Biochemist: How do you grip a site where exposed hydrocarbon sits right beside charged groups? That is the problem on D-malate degradation protein R from Enterobacterales, possibly just one domain of it here, and the binder is a nanobody.

The target sequence: MARERALTLEALRVMDAIDRRGSFAAAADELGRVPSALSYTMQKLEEELDVVLFDRSGHRTKFTNVGRMLLERGRSCWRRRISSPPMPKRCPAVGKRI

The starting nanobody: QVKLEESGGGLVQAGGSLRLSCAASGSTSILIAMGWFRQAPGKEREFVADINLRGGYTYYADSVKGRFTIYRDNYKNTVYLQMNSLKPEDTAVYYCNAADKDGRQGYWGQGTQVTVSS

Backbone model:
């Protein structure tokens, strides 16, 4: 319970789309969701992991160093699981040095 | 250019049900998704559910899965939130939210109060 800090497939899909599309709005358009739902998903992830994943101070959305690292870990886990069914709903994201 | 009007809120006893409606008017053909958020006093606004208007796929917050159902009327630009097995912690102002394909979010309703009493 206290150690259940994992990157859900939903959260990973959101991060991946934001990275590829360059903004929350464009990612939401790709995913067919309201942009506020994506923002909420990321906010909840940040709260659960106790980290800041996005730098929203500038004109466009950017990942922080931690955010980039988490995304790349999620992509690595995602690629292995896509190649080796069944697909997990979660990838380990915590319990290691972050 | 798009206006959202919520309705259906009210006072209900715990265990009861309510159905919220969100009617969209104006240039609604540009919309790709609609959904619901809620905000209780002293708390941050939280996601409840949304629906993809093209494919009809639905998404729910964990706190409402199995109790709430979001669906649309194919003939009207209206999205519904059926809320069953209501709990006092569901008490909040519920806001309708919609998005267009260009990412020009910002279509929000004015909110409808839902109060669940013990």
């Amino acid at each position: 319970m206290a150690r259940e800090r994992a990157l859900t497939l939903e959260a990973l899909r959101v991060m991946d789309a934001i990275d590829r599309r360059g903004s929350f709005a464009a990612a939401a358009d790709e995913l067919g969701r309201v942009p506020s739902a994506l923002s909420y998903t990321m906010q909840k992830l940040e709260e659960e992991l106790d980290v800041v994943l996005f730098d929203r101070s500038g004109h466009r959305t950017k990942f922080t160093n931690v955010g980039r690292m988490l995304l790349e870990r999620g992509r690595s886990c995602w690629r292995r699981r896509i190649s080796s069914p069944p697909m997990p709903k979660r990838c380990p994201a915590v319990g290691k040095r972050i | 250019q798009v206006k959202l009007e919520e309705s259906g809120g009210g006072l209900v006893q715990a265990g009861g049900s309510l159905r919220l409606s969100c009617a969209a008017s104006g240039s609604t053909s540009i919309l790709i998704a609609m959904g619901w958020f809620r905000q209780a006093p002293g708390k941050e606004r939280e996601f409840v559910a949304d629906i993809n208007l093209r494919g009809g796929y639905t998404y729910y917050a964990d706190s409402v899965k199995g109790r709430f159902t979001i669906y649309r009327d194919n003939y009207k630009n209206t999205v519904y939130l059926q809320m069953n097995s209501l709990k006092p912690e569901d008490t909040a102002v519920y806001y309708c939210n919609a998005a267009d394909k260009d990412g020009r979010q910002g279509y929000w309703g004015q909110g409808t109060q839902v109060t669940v009493s013990s």

Structural biologist: The site combines helical surface with a loop bearing the target's Gly32, Arg33 and Val34, so it offers both nonpolar packing and polar partners. Every structure and binding outcome here is computed, with nothing measured. Numbering runs sequentially along each chain, with no antibody scheme.

Biochemist: Does Thr28Ile + Asp100Glu favour binding or disfavour it?

Structural biologist: Favours it, by prediction, and this candidate becomes the running best. Neither position, in CDR1 and CDR3 respectively, touches the target consistently before or after. Elsewhere, the binder's Phe37 gains packing on target Val34, and its Asn52 on target Gly32. The benefit may be indirect, and neither mutation can be credited alone.

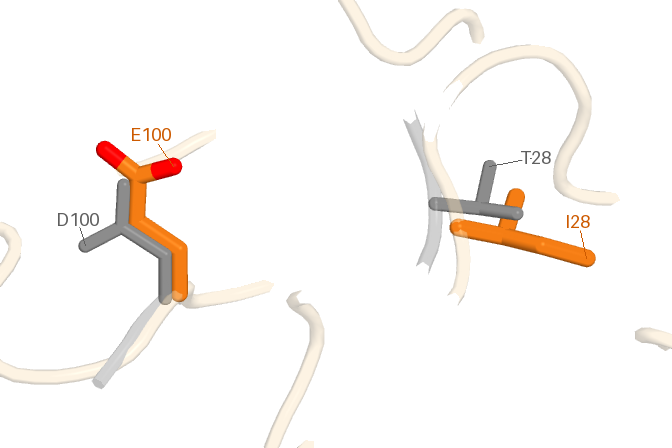
Thr28Ile + Asp100Glu, with no target residue near enough to draw; close-ups show old side chains gray, new ones orange and target residues blue. Only one of the repeated predictions is pictured each time, with dashes for its possible hydrogen bonds; the text follows the consensus of the predictions, so the two can differ.

Biochemist: If Asp50Tyr + Asp102Phe were built, would it beat the running best?

Structural biologist: Probably not; it is predicted to fall far short, with no reliable pose. The binder's Asp50, in CDR2, packs against target Arg33 and Val34, forms a salt bridge with the arginine and hydrogen-bonds to the valine's backbone. Asp102, in CDR3, only grazes the target. Losing Asp50's charge is the likelier cause, though the pair cannot prove it.

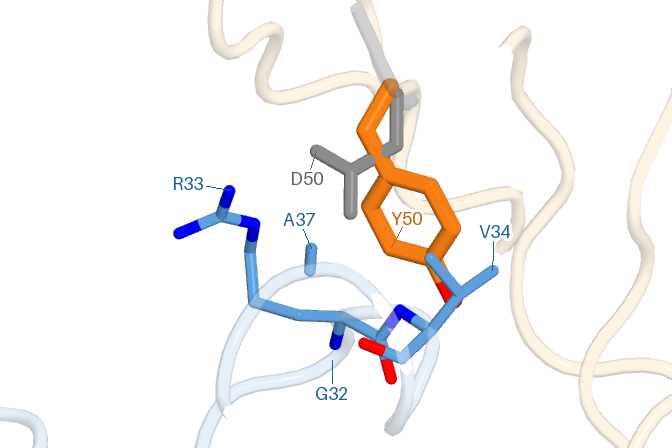
Asp50Tyr laid onto the earlier pose, with target Gly32, Arg33, Val34 and Ala37.

Biochemist: Can Ala33Val + Ala99Ile be regarded as beneficial?

Structural biologist: No, it is predicted to be severely detrimental, and no convincing complex emerges. The binder's Ala33, in CDR1, rests against target Arg33 and Val34, and its Ala99, in CDR3, against Val34 and Pro35. Branched side chains may not fit where methyl groups already reach the target.

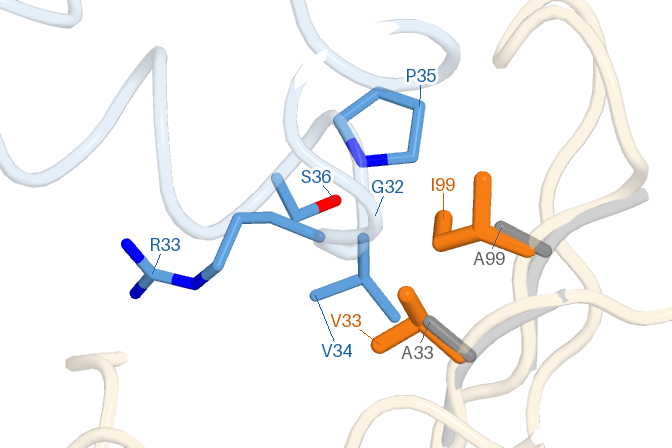
Ala33Val + Ala99Ile laid onto the earlier pose, with target Gly32 through Ser36.

Biochemist: Before I order Asn52Leu + Arg104Leu, does it hurt binding?

Structural biologist: Yes, predicted binding suffers badly, and the pose becomes uncertain. The binder's Asn52, in CDR2, packs on target Gly32 and hydrogen-bonds to its backbone, a bond leucine's side chain cannot make. Arg104, in CDR3, only brushes target Ala25 and Pro35. Either loss could contribute.

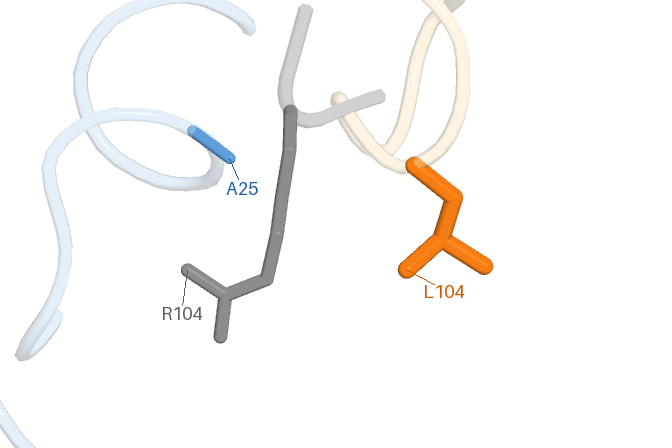
Arg104Leu laid onto the earlier pose, near target Ala25.

Biochemist: After Asp50Phe, does binding go down?

Structural biologist: Yes, the prediction drops steeply, leaving no trustworthy pose. This mutation stands alone, so position 50 clearly matters. Phenylalanine can neither pair with target Arg33's charge nor hydrogen-bond to Val34's backbone, and it probably crowds the loop too.

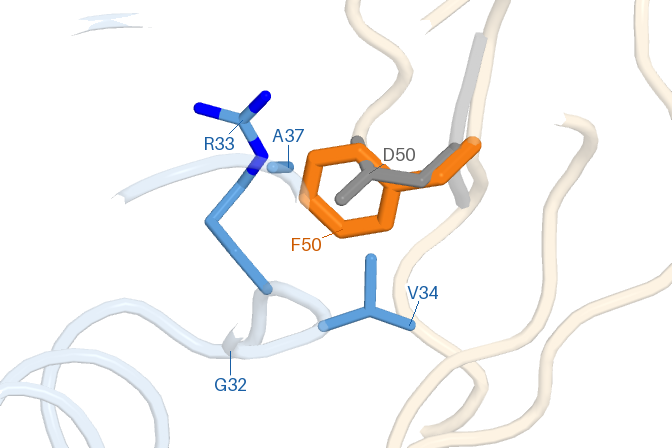
Asp50Phe laid onto the earlier pose, with target Gly32, Arg33, Val34 and Ala37.

Biochemist: Any binding penalty from Ile30Ser + Gly103Arg?

Structural biologist: None; it's a predicted bonus, and both mutations join the running best. Position 30, in CDR1, has no lasting contact either way, and Arg103, in CDR3, just skims target Ala25 and Pro35, as glycine does. However, the neighbouring Arg104 now packs on target Phe24 and hydrogen-bonds to Ser39. Replacing a flexible glycine might settle CDR3, but the two effects aren't separated.

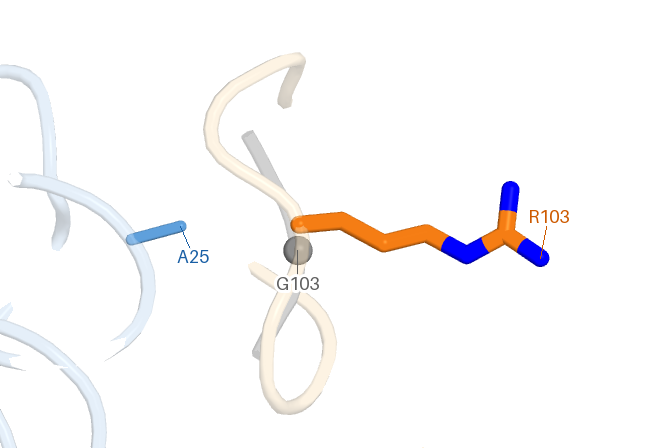
Gly103Arg near target Ala25.

Biochemist: Does Ala33Phe favour binding or disfavour it?

Structural biologist: Strongly disfavours it in the model, which finds no dependable pose. The binder's alanine already meets target Arg33 and Val34, so a ring presumably has no room. That fits the earlier candidate with valine here.

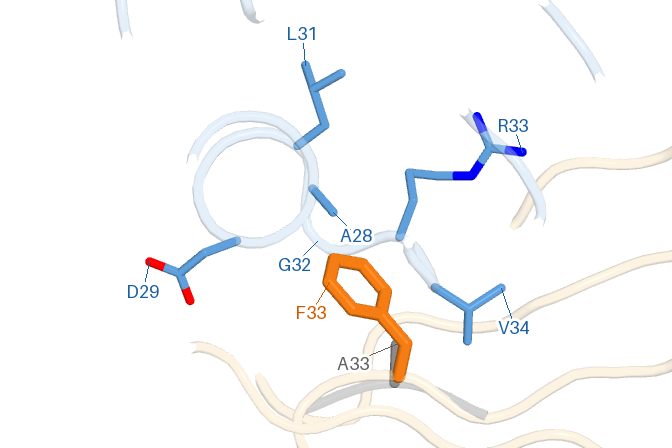
Ala33Phe laid onto the earlier pose, with target Asp29, Gly32, Arg33 and Val34.

Biochemist: Would an Asn52His + Tyr59Lys variant beat the running best?

Structural biologist: Probably not; it is expected to trail far behind, without a settled pose. Histidine may not reproduce Asn52's hydrogen bond to target Gly32. The binder's Tyr59 lies against target Arg33, and aromatic rings suit arginine, whereas lysine brings a like charge. Either change could be responsible.

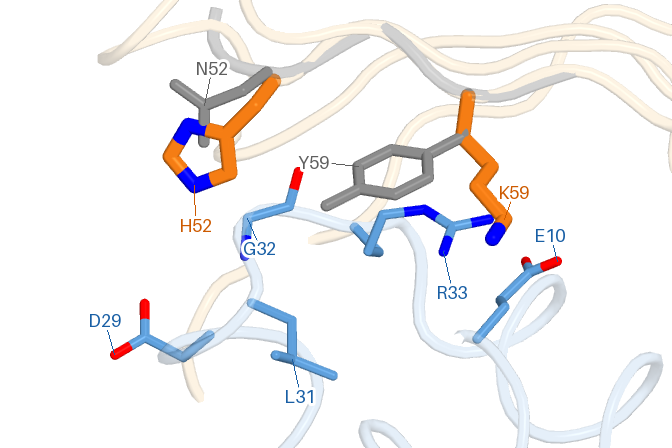
Asn52His + Tyr59Lys laid onto the earlier pose, with target Glu10, Gly32 and Arg33.

Biochemist: Is Tyr59Gln + Asp102Tyr beneficial for engaging the target?

Structural biologist: No, the computed effect is heavily detrimental. Gln59 still packs on target Arg33, and Tyr102 replaces a like-charge encounter with target Asp29 by packing against it, which sounds helpful. But the binder's Arg104 loses both Phe24 and Ser39. That loss, or the missing ring at 59, may outweigh the relief.

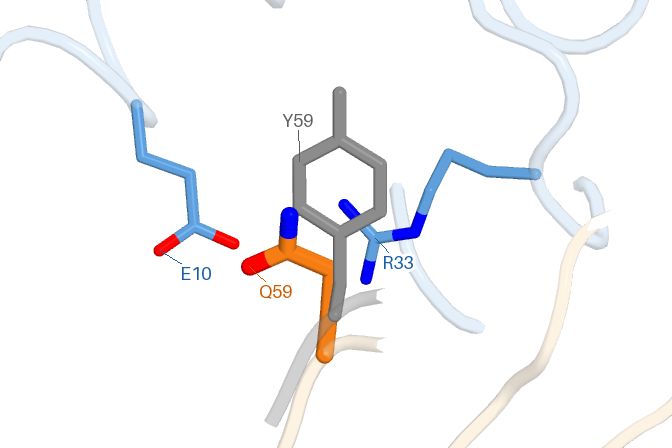
Tyr59Gln with target Glu10 and Arg33.

Biochemist: Before Ala99Met + Arg104Leu goes on the order sheet, does it hurt?

Structural biologist: Yes, modelled binding suffers greatly. Met99 keeps target Val34 and Pro35 and reaches Asp29, while the binder's Asn97 picks up Val34. Leu104, though, packs on target Ala25, giving up Phe24 and the hydrogen bond to Ser39. The added packing apparently cannot compensate, and methionine's bulk may itself be a burden.

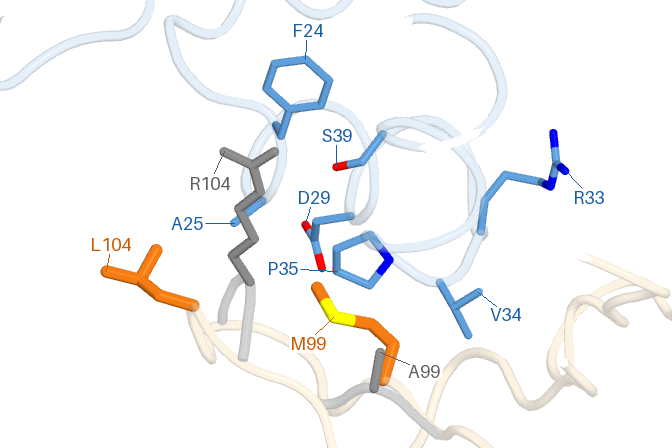
Ala99Met + Arg104Leu with target Phe24, Ala25, Asp29, Val34, Pro35 and Ser39.

Biochemist: Does binding go down after Tyr59Gly + Arg104Lys?

Structural biologist: Yes, sharply, according to the prediction. Gly59 hardly reaches target Arg33, and Lys104 holds no consistent contact in place of Phe24 and Ser39. Positive charge alone seems unable to replace arginine's flat, hydrogen-bonding guanidinium group, though the lost tyrosine confounds the comparison.

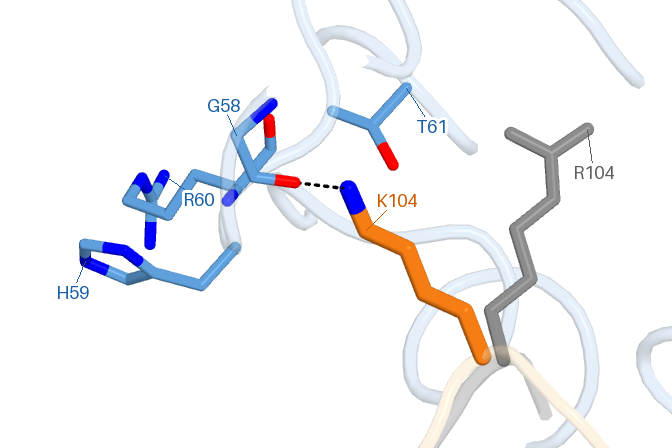
Arg104Lys, with the old binder laid onto the new pose, near target Gly58, His59, Arg60 and Thr61.

Biochemist: Any penalty from Asp50Tyr by itself?

Structural biologist: Yes, a large predicted penalty, with no credible pose, so it needs no help from Asp102Phe. A hydroxyl on a bulky ring evidently cannot stand in for the compact carboxylate that engages target Arg33 and the Val34 backbone.

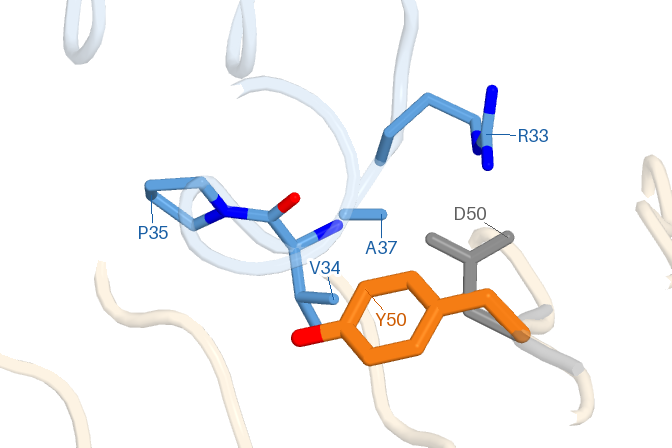
Asp50Tyr laid onto the earlier pose, with target Arg33, Val34, Pro35 and Ala37.

Biochemist: Does Gly35Phe favour binding or disfavour it?

Structural biologist: Disfavours it greatly in the prediction, and the docking becomes unreliable. The binder's Gly35, at the end of CDR1, only just touches target Val34. That could look like a gap to fill, but having no side chain probably leaves the space the target's loop needs.

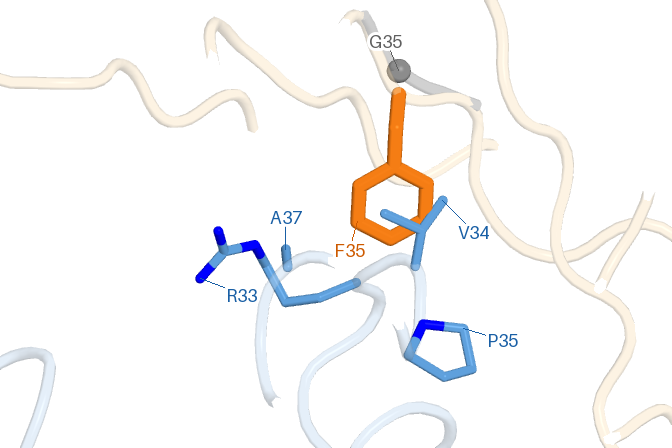
Gly35Phe laid onto the earlier pose, with target Arg33, Val34, Pro35 and Ala37.

Biochemist: If Ile32Ala were built, would it beat the running best?

Structural biologist: Most likely, yes; it is predicted to bind better and becomes the running best. The binder's Ile32, in CDR1, packs against target Asp29, whereas alanine makes no regular contact, and Ala99 also loses target Val34. These losses don't explain the gain. Perhaps removing hydrocarbon from beside a carboxylate leaves that charge better solvated.

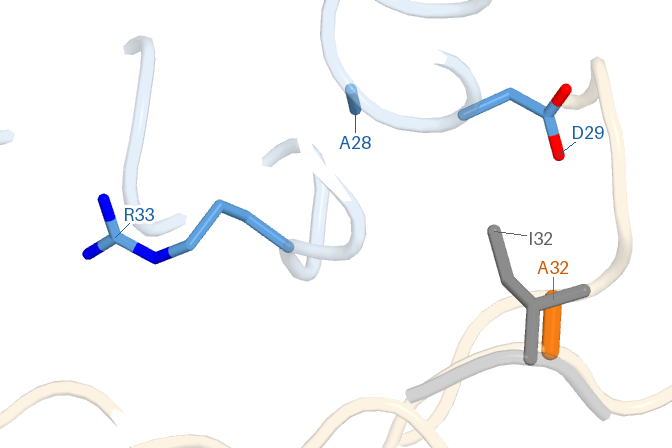
Ile32Ala with target Ala28, Asp29 and Arg33.

Biochemist: Can Lys101Asn be counted as beneficial?

Structural biologist: No, it is computed to be very detrimental. The binder's Lys101, in CDR3, packs against target Asp29 and forms a salt bridge with it; the shorter, neutral asparagine scarcely reaches it. Arg104 also loses its hydrogen bond to target Ser39, although Asn97 gains packing on Val34. The ion pair probably helps hold CDR3 in place.

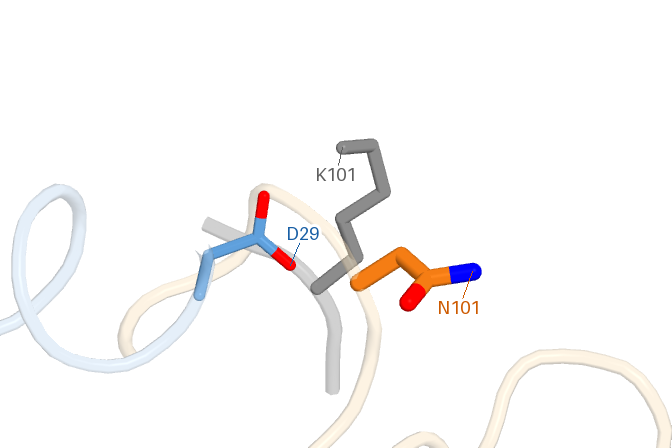
Lys101Asn with target Asp29.

Biochemist: Before I order Tyr59Arg + Arg104Pro, does it hurt binding?

Structural biologist: Yes, expected binding suffers severely, and no pose is secure. Arg59 would set a positive charge against target Arg33. Proline removes Arg104's unfavourable proximity to target Arg56, but cannot offer its hydrogen bond to Ser39 or its reach to Phe24, and may distort CDR3. The blame cannot be divided.

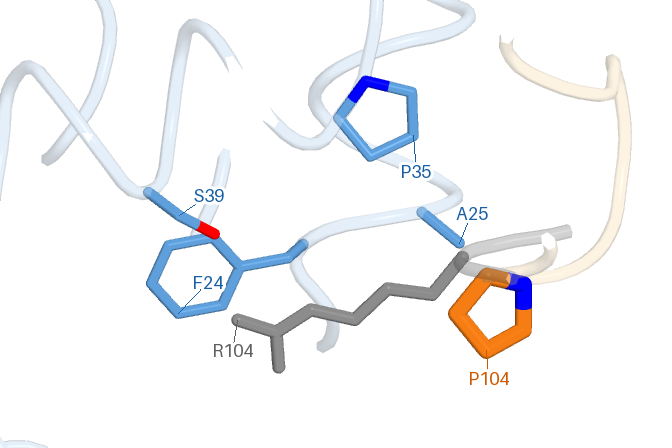
Arg104Pro laid onto the earlier pose, with target Phe24, Ala25, Pro35 and Ser39.

Biochemist: After Gly35Leu + Asp50Ile, does binding go down?

Structural biologist: Yes, it is predicted to plunge, with no well-defined complex. Leucine adds bulk beside target Val34, and isoleucine forfeits the salt bridge to Arg33 and the backbone hydrogen bond. Both readings agree with the single mutations at these positions.

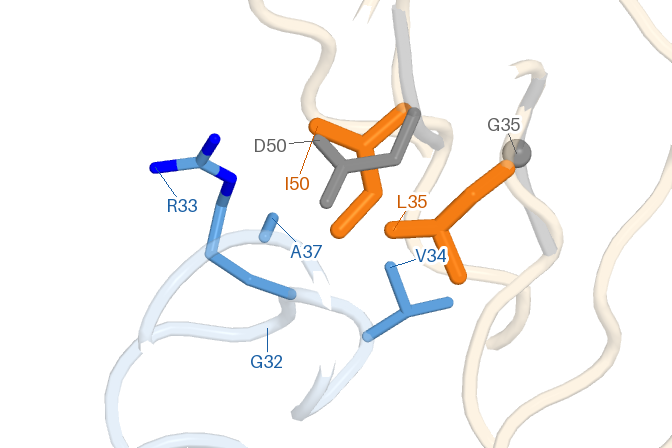
Gly35Leu + Asp50Ile laid onto the earlier pose, with target Gly32, Arg33, Val34 and Ala37.

Biochemist: Which design comes out best overall?

Structural biologist: The one carrying Thr28Ile + Ile30Ser + Ile32Ala + Asp100Glu + Gly103Arg. It is predicted to bind far better than the start, with a confidently modelled interface, although none of the five new residues makes a firm target contact.

Its sequence: QVKLEESGGGLVQAGGSLRLSCAASGSISSLAAMGWFRQAPGKEREFVADINLRGGYTYYADSVKGRFTIYRDNYKNTVYLQMNSLKPEDTAVYYCNAAEKDRRQGYWGQGTQVTVSS

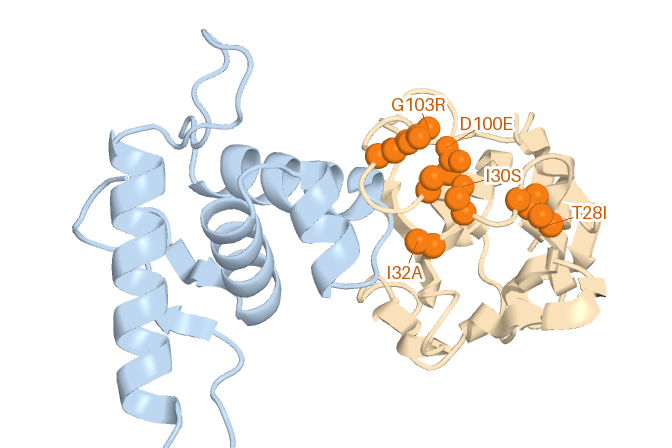
The whole final complex, target pale blue and binder pale orange, with side chains that differ from the start as orange spheres.

Biochemist: So what does this target want from a binder?

Structural biologist: The predictions favour aspartate at binder position 50 for target Arg33 and the Val34 backbone, alanine at 33 and glycine at 35 to leave that loop room, and lysine at 101 for target Asp29, with a small residue at 32. They also favour keeping Asn52 against target Gly32, Tyr59 against Arg33, Ala99 against Pro35, and Arg104 against Phe24 and Ser39, though those four are only ever changed in pairs.

The binder's framework supplies the rest, untested by mutation: Phe37, Phe47, Trp108 and Glu46 pack across target Val34, Ser36, Ala37 and Tyr40, and Glu44 hydrogen-bonds to Gln43. Avoid bulk around the target's loop, positive charge facing its Arg33, and trading salt bridges or hydrogen bonds for hydrophobic surface. The predicted gains come from the edges of the interface, with its centre left intact.